# Mutating a minibinder against a winged helix DNA-binding protein

The target is a winged helix DNA-binding protein from Actinomycetota.

Target sequence: MAEWSFLTKHAAVLLCIAQDPGARLRDIAAAVDVTERTAHGIVADLAEGGYVVKKREGRRNSYQIQPHLPLHTPVGRERTIGEVLGVLMDGSTKRRSQRRA

Starting binder: SNALFDFDIDALKRPTPAARRRAASVIIHLDVMRRKMPLSPEEEAEIDRYLEAAYRVLDEALEERRQ

This is the structural model for those sequences.
């Protein structure tokens, strides 16, 4: 997909997992245009950073994002993985029609 | 080229959807990178400057969504 070409590889993989938690490494690699070996390393980096948790679901693995986990942020700022992902996914859900009322 | 540090930090200050997605992607990448490698104080300061610029864009995007 051309729209992934301007994201960093780690962000692209994380977004891919957010959109399809059951994606296999081959699917992730194809989506972000890297080898499976590279995708494996990126997923490992994300898991070590706490962005995803690898879960065994019967015969298959899935990846769970930890949206409430805090990011390492500059002093005086507190942001979560979920907030960053929300901005990264901007335009996919479009502005919701729910109003504050 | 390696896009990590080729990214123009001033481009992050523009109020575009592309700049916002790039800001979010830079945040994730640098957060992962700084966890994985020892960095000199100068390198950490440079990363902190990129993160500050990216978080300013993220904050604006989050504020807009809260309207």
């Amino acid at each position: 997909m051309a729209e992934w070409s301007f994201l960093t590889k780690h962000a692209a993989v994380l977004l891919c997992i957010a959109q399809d938690p059951g994606a296999r490494l081959r699917d992730i690699a194809a989506a972000v245009d890297v080898t499976e070996r590279t995708a494996h390393g990126i997923v490992a980096d994300l898991a070590e950073g706490g962005y995803v948790v690898k879960k065994r679901e019967g015969r298959r693995n899935s990846y769970q994002i930890q949206p409430h986990l805090p990011l390492h942020t500059p002093v005086g700022r507190e942001r979560t993985i979920g907030e960053v992902l929300g901005v990264l996914m901007d335009g996919s859900t479009k502005r919701r029609s729910q109003r504050r009322a | 080229s390696n896009a990590l540090f080729d990214f123009d930090i001033d481009a992050l200050k523009r109020p575009t959807p592309a700049a916002r997605r790039r800001a979010a992607s830079v945040i994730i990448h640098l957060d992962v990178m700084r966890r994985k490698m020892p960095l000199s104080p100068e390198e950490e300061a440079e990363i902190d400057r990129y993160l500050e610029a990216a978080y300013r864009v993220l904050d604006e995007a989050l504020e807009e969504r809260r309207q």

All structures and binding effects here are computed predictions, not measurements.

## Helices 2 and 3

Problem: Should the binder mutant His29→Lys, Leu58→Asn bind worse than the starting design?

Solution: Yes, far worse by prediction, with no reliable placement on the target. His29 touched target Thr8, and Leu58 lay against target Arg79, Val84 and Val87. Polar asparagine plausibly suits those valines poorly, but either mutation could be responsible.

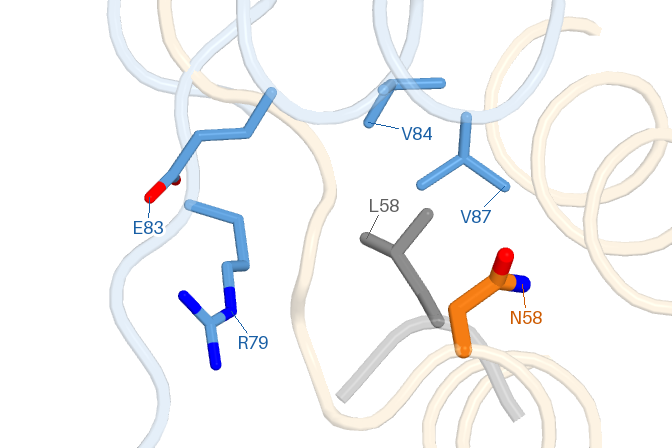
Leu58→Asn overlaid on the earlier pose near target Arg79, Val84 and Val87, with the old side chain gray, the new orange and target residues blue. Each close-up shows one of several predicted models, with close polar atoms joined by dashes; the text follows the consensus of the predictions, so the two can differ.

Problem: Is Arg22→Leu predicted to improve on the running best?

Solution: Yes, and it becomes the running best. Arginine touched target Phe6, whereas leucine meets target Trp4, perhaps a good partner for a nonpolar side chain. The pose also shifts, bringing binder Ile28 to target Ile81 and binder Asp31 to target Leu71.

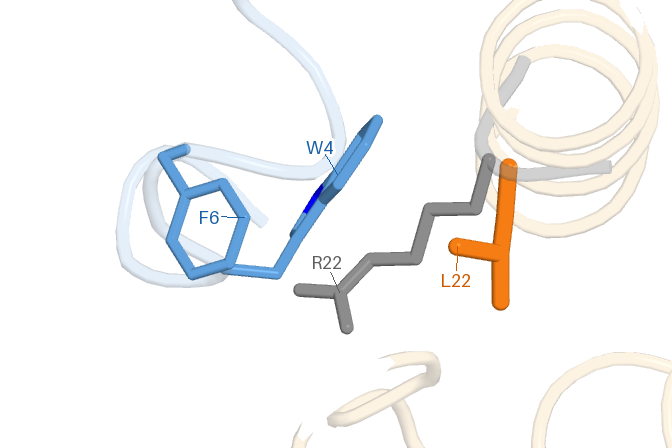
Arg22→Leu beside target Trp4 and Phe6.

Problem: What is the net effect of Arg20→Leu with Leu58→Phe?

Solution: A predicted loss. Leu20 rests on target Val87, which arginine only grazed, and Phe58 adds target Glu83 to leucine's contacts. However, binder Ala61 loses Val87, and binder Leu62 loses target Arg79 and Glu83, suggesting crowding.

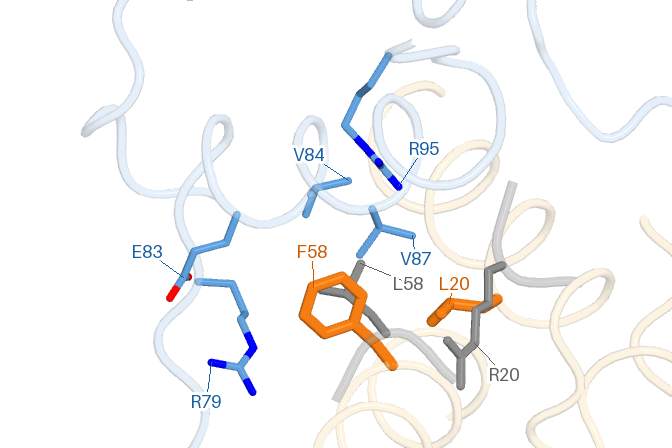
Leu58→Phe and Arg20→Leu near target Arg79, Glu83, Val84 and Val87.

Problem: Is the binder improved by Arg20→Leu alone?

Solution: It appears not; predicted binding worsens. Leu20 again gains target Val87 while binder Ala61 loses it, so the new contact may merely displace an existing one.

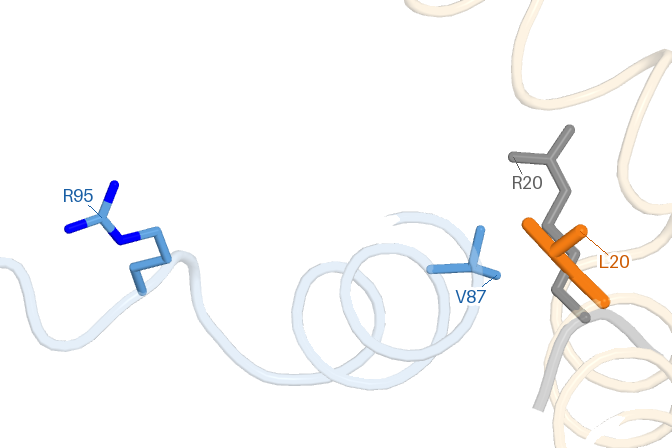
Arg20→Leu near target Val87 and Arg95.

Problem: Does His29→Tyr hold the target more firmly?

Solution: No, less firmly in the prediction. Histidine touched target Leu7 and hydrogen-bonded to its backbone; tyrosine lies against target Thr8 instead. Binder Val32 also loses its backbone hydrogen bond to target Tyr51. In this setting, the new contacts apparently fail to compensate.

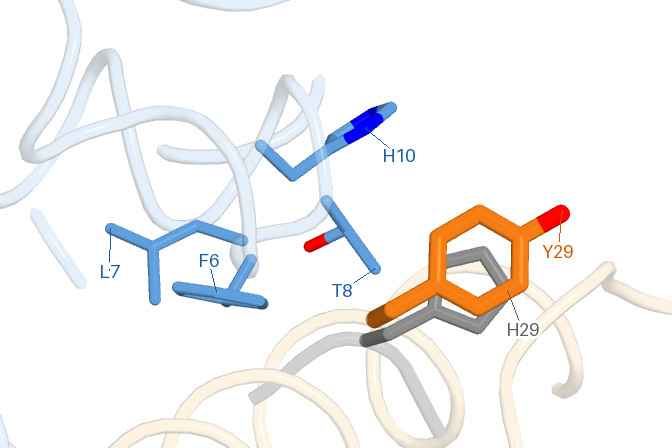
His29→Tyr near target Phe6, Leu7, Thr8 and His10.

## The amino-terminal loop and helix 3

Problem: Should Leu4→Gln with Arg65→Ser bind worse than the running best?

Solution: No, it should bind about equally and is not kept. Leu4 only brushed target Leu7, while Arg65 touched target Gly86 and formed a salt bridge with target Asp90. Neither replacement holds a steady contact. The bridge seems dispensable, though a shifted pose may compensate.

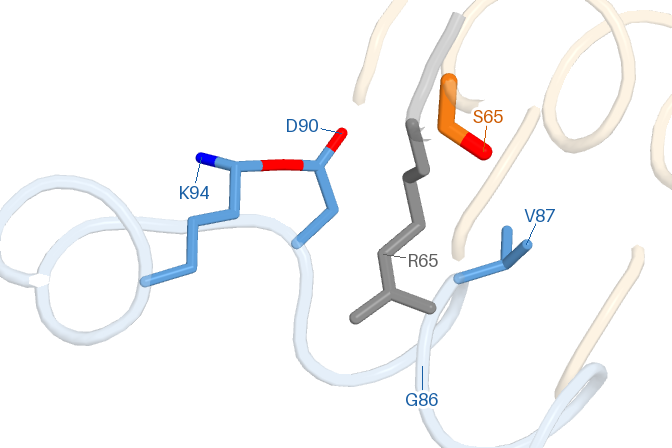
Arg65→Ser near target Gly86 and Asp90.

Problem: Is Leu62→Glu a predicted improvement?

Solution: No, a step backward. Leucine covered target Arg79, Glu83 and Val87. In a shifted pose, glutamate pairs with target Arg77, but binder Asp59 loses its own bridge there, and binder Leu58 leaves target Val84. Nonpolar packing is seemingly sacrificed for a relocated salt bridge.

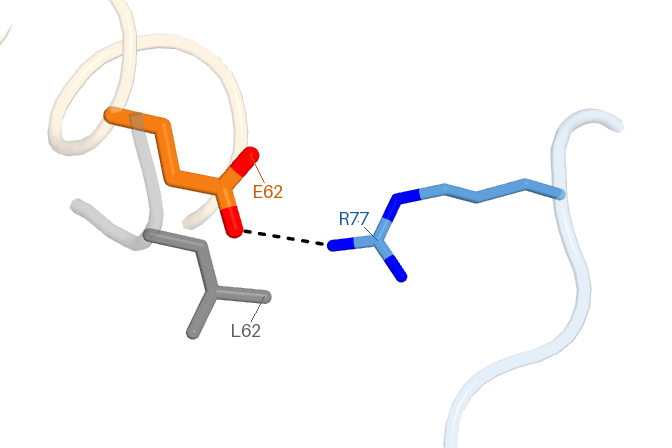
Leu62→Glu near target Arg77, with the old binder overlaid on the new pose.

Problem: What is the net effect of Tyr55→Thr with Asp59→Lys?

Solution: A computed loss. Tyrosine lay across target Thr73, Pro74 and Arg79; threonine scarcely reaches target Val75. Asp59 bridged target Arg77 and Arg79, whereas lysine puts positive charge beside Arg79. Repulsion, lost packing or both could explain it.

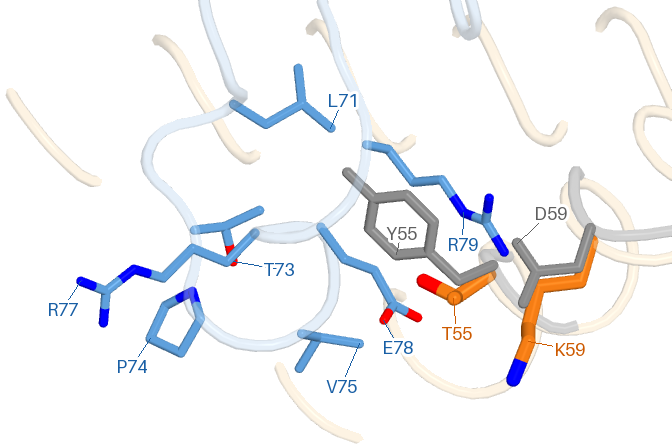
Tyr55→Thr and Asp59→Lys near target Thr73, Pro74, Val75, Arg77 and Arg79.

## Helix 2 and the preceding loop

Problem: Is the binder improved by Ala24→Thr with Arg35→Gln?

Solution: It appears not; predicted binding worsens greatly. Alanine touched target Leu88, and threonine adds target Val84 and Val87, possibly a tight fit. Gln35 trades arginine's hydrogen bonds to target Tyr51 and the Pro70 backbone for one to target His72. The two effects cannot be separated.

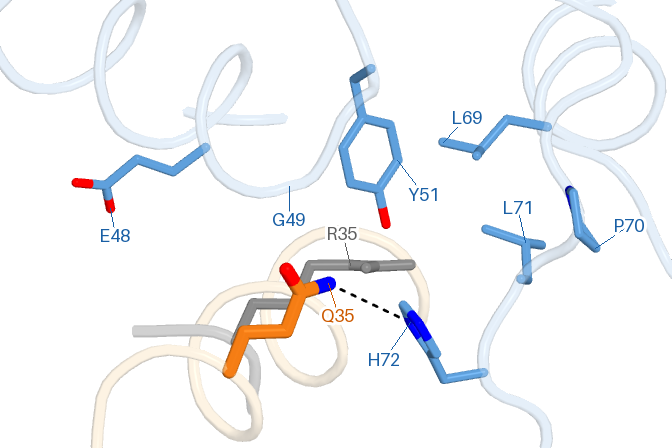
Arg35→Gln near target Gly49, Tyr51, Pro70 and His72.

Problem: Does Ala24→Lys hold the target more firmly?

Solution: No, far less firmly by prediction, and no dependable pose emerges. Alanine sat against target Leu88, in a nonpolar patch that probably cannot accommodate a long, charged side chain.

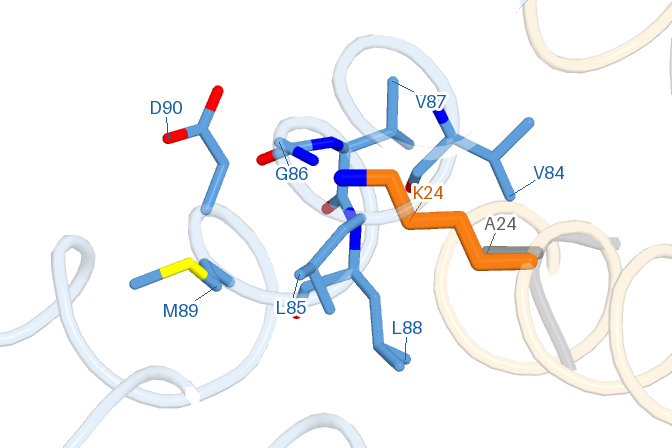
Ala24→Lys overlaid on the earlier pose near target Val84, Val87 and Leu88.

Problem: Should Asp6→Leu bind worse than the running best?

Solution: Yes, it is expected to. This loop aspartate only skimmed target Leu7, and leucine finds no steady partner. Binder Ile28, Asp31 and Val32 lose contacts elsewhere, for no evident local reason.

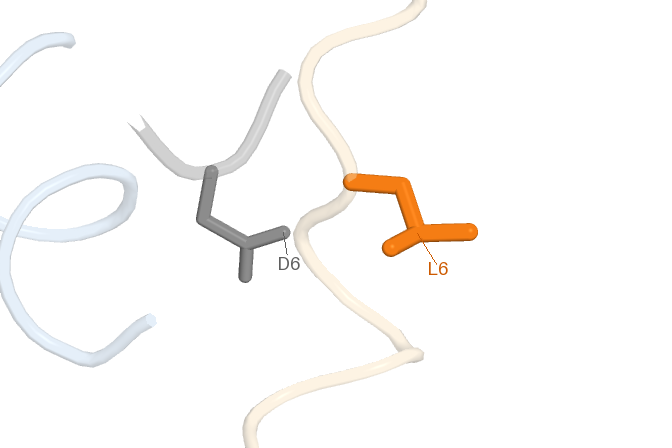
Asp6→Leu, with the old binder overlaid on the new pose and no target residue close enough to draw.

## Helix 3 and its neighbors

Problem: Is Leu58→Met a predicted improvement?

Solution: No, a step backward. Methionine keeps target Val84 and Val87 but loses target Arg79, as does binder Leu62. Binder Asp59 also loses its bridge to target Arg77. Leucine's branched shape may fit better than a flexible chain.

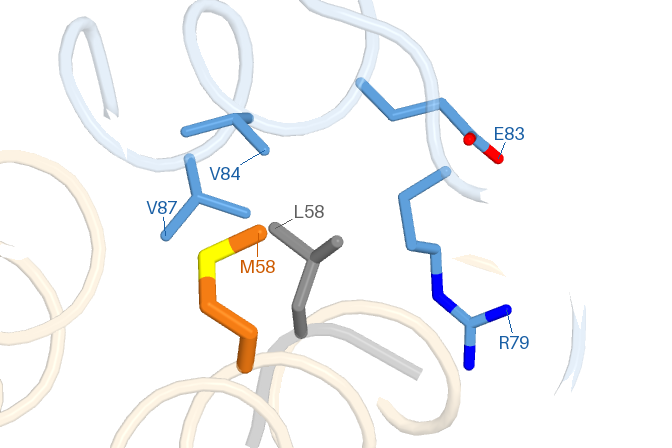
Leu58→Met near target Arg79, Val84 and Val87.

Problem: What is the net effect of Leu51→Glu?

Solution: Essentially none is predicted, so leucine stays. Glutamate retains the contact with target Pro74 and adds a hydrogen bond to target His72, which perhaps only repays the cost of partly burying a charge.

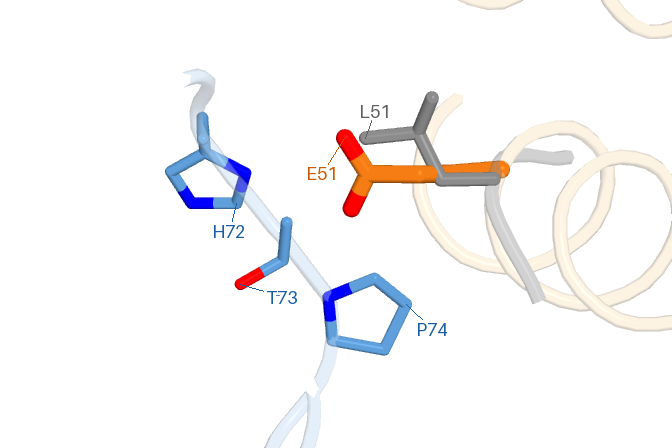
Leu51→Glu near target His72 and Pro74.

Problem: Is the binder improved by His29→Tyr with Tyr55→Leu?

Solution: It appears so in the prediction, and both carry forward. Tyr29 exchanges histidine's target Leu7 contacts for target Thr8 and His10. Leu55 meets target Val75 and Gly76 instead of Thr73, Pro74 and Arg79. The pose shifts, and binder Asp31 gains a hydrogen bond to the target Thr73 backbone. Since His29→Tyr alone fared worse, Leu55 either drives the gain or cooperates with Tyr29; it is not tested alone.

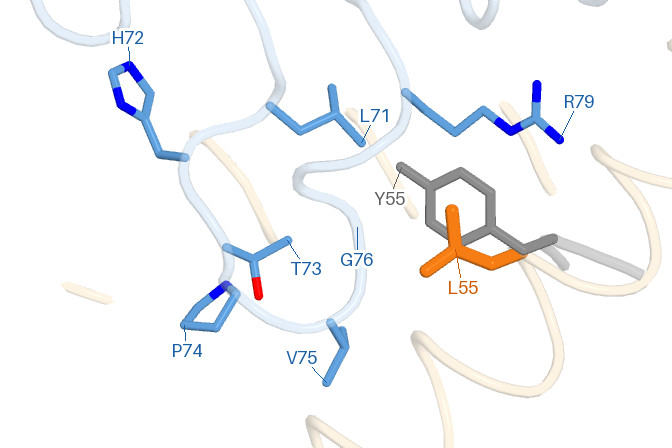
Tyr55→Leu near target Thr73, Pro74, Val75, Gly76 and Arg79.

Problem: Does Leu58→Phe alone hold the target more firmly than the new running best?

Solution: No, less firmly as modelled. The ring keeps leucine's contacts and adds target Glu83, but binder Ile27 loses target Val84 and binder Arg34 loses its hydrogen bond to target Thr73. Extra bulk may nudge the helices out of place.

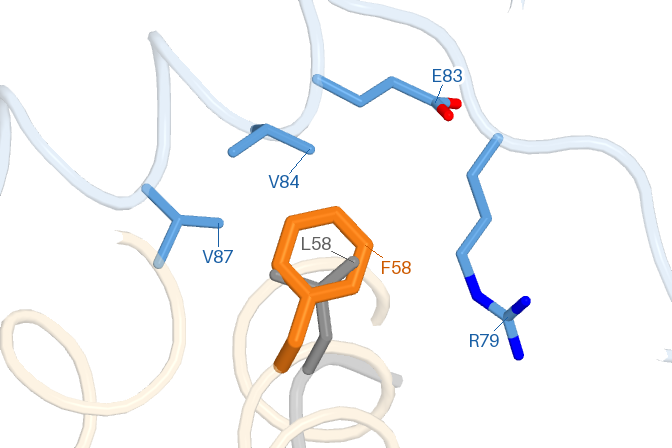
Leu58→Phe near target Arg79, Glu83, Val84 and Val87.

## The loop and the middle of helix 2

Problem: Should Arg14→Ala bind worse than the running best?

Solution: No, it should bind better, and it is kept. Neither side chain steadily touches the target. Binder Asp48 gains target Val75 while binder Ile28 loses target Leu14, which does not clearly explain the gain.

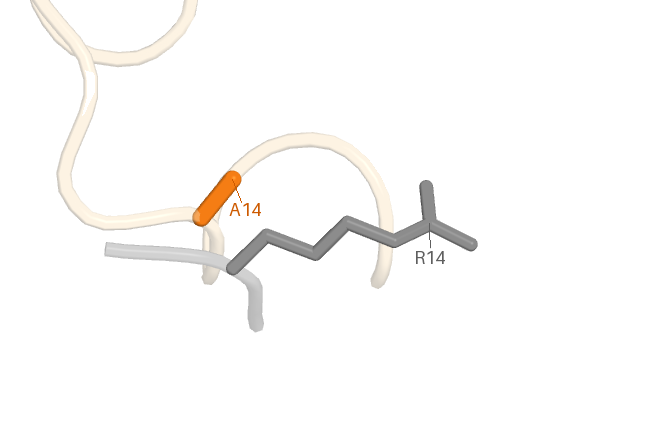
Arg14→Ala, with no target residue close enough to draw.

Problem: Is Asp31→Ser a predicted improvement?

Solution: No, a large step backward. Aspartate touched target Tyr51, Leu71 and His72, hydrogen-bonding to Tyr51 and the backbone of target His72 and Thr73. Serine keeps only the Tyr51 bond, probably being too short to span this network.

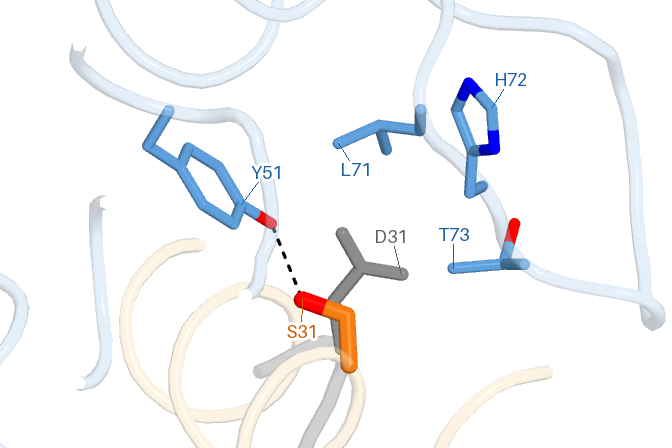
Asp31→Ser near target Tyr51, Leu71, His72 and Thr73.

Problem: What is the net effect of Val32→Ala?

Solution: A large predicted loss. Valine lay against target Asp45 and Tyr51. Alanine keeps Tyr51 and gains a backbone hydrogen bond to it, but loses Asp45. The pose shifts, and binder Ile28 leaves target His10 and Tyr51. Valine's bulk likely helps seat the helix.

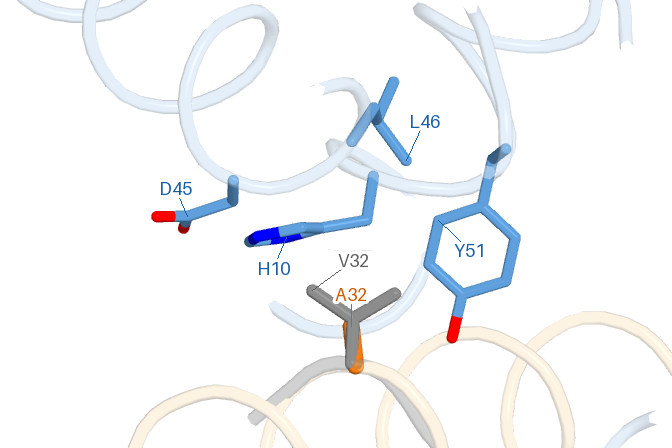
Val32→Ala near target His10, Asp45 and Tyr51.

## What this target wants

The best design carries Arg14→Ala, Arg22→Leu, His29→Tyr and Tyr55→Leu. It is predicted to bind far better than the start, with a confidently modelled interface.

Final binder: SNALFDFDIDALKAPTPAARRLAASVIIYLDVMRRKMPLSPEEEAEIDRYLEAALRVLDEALEERRQ

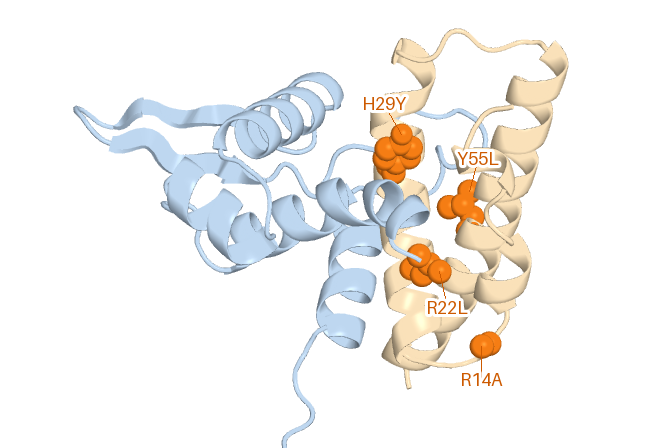
The final complex, with the target pale blue, the binder pale orange and side chains that differ from the start as orange spheres.

On binder helix 2, the predictions favor small Ala24 against target Leu88, Asp31 bonding to target Tyr51 and the His72–Thr73 backbone, and Val32 against target Asp45 and Tyr51. Binder Ile28, never mutated, adds nonpolar packing against target His10, Ala11, Tyr51 and Val84.

On helix 3, they favor leucines at 58 and 62 over target Arg79 and Val87, with acidic Asp59 probably useful beside Arg79. Leu55, against target Val75 and Gly76, is favored together with Tyr29. Binder Leu22 and Ala14 are preferred to arginine, though neither steadily contacts the target in the final model. Binder positions 4, 51 and 65 seem tolerant.

The predictions argue against charge at binder positions 24 and 62, smaller side chains at 31 and 32, phenylalanine or methionine at 58, and leucine at 6 or 20. An added contact is no assurance of better predicted binding, especially when neighbors lose theirs.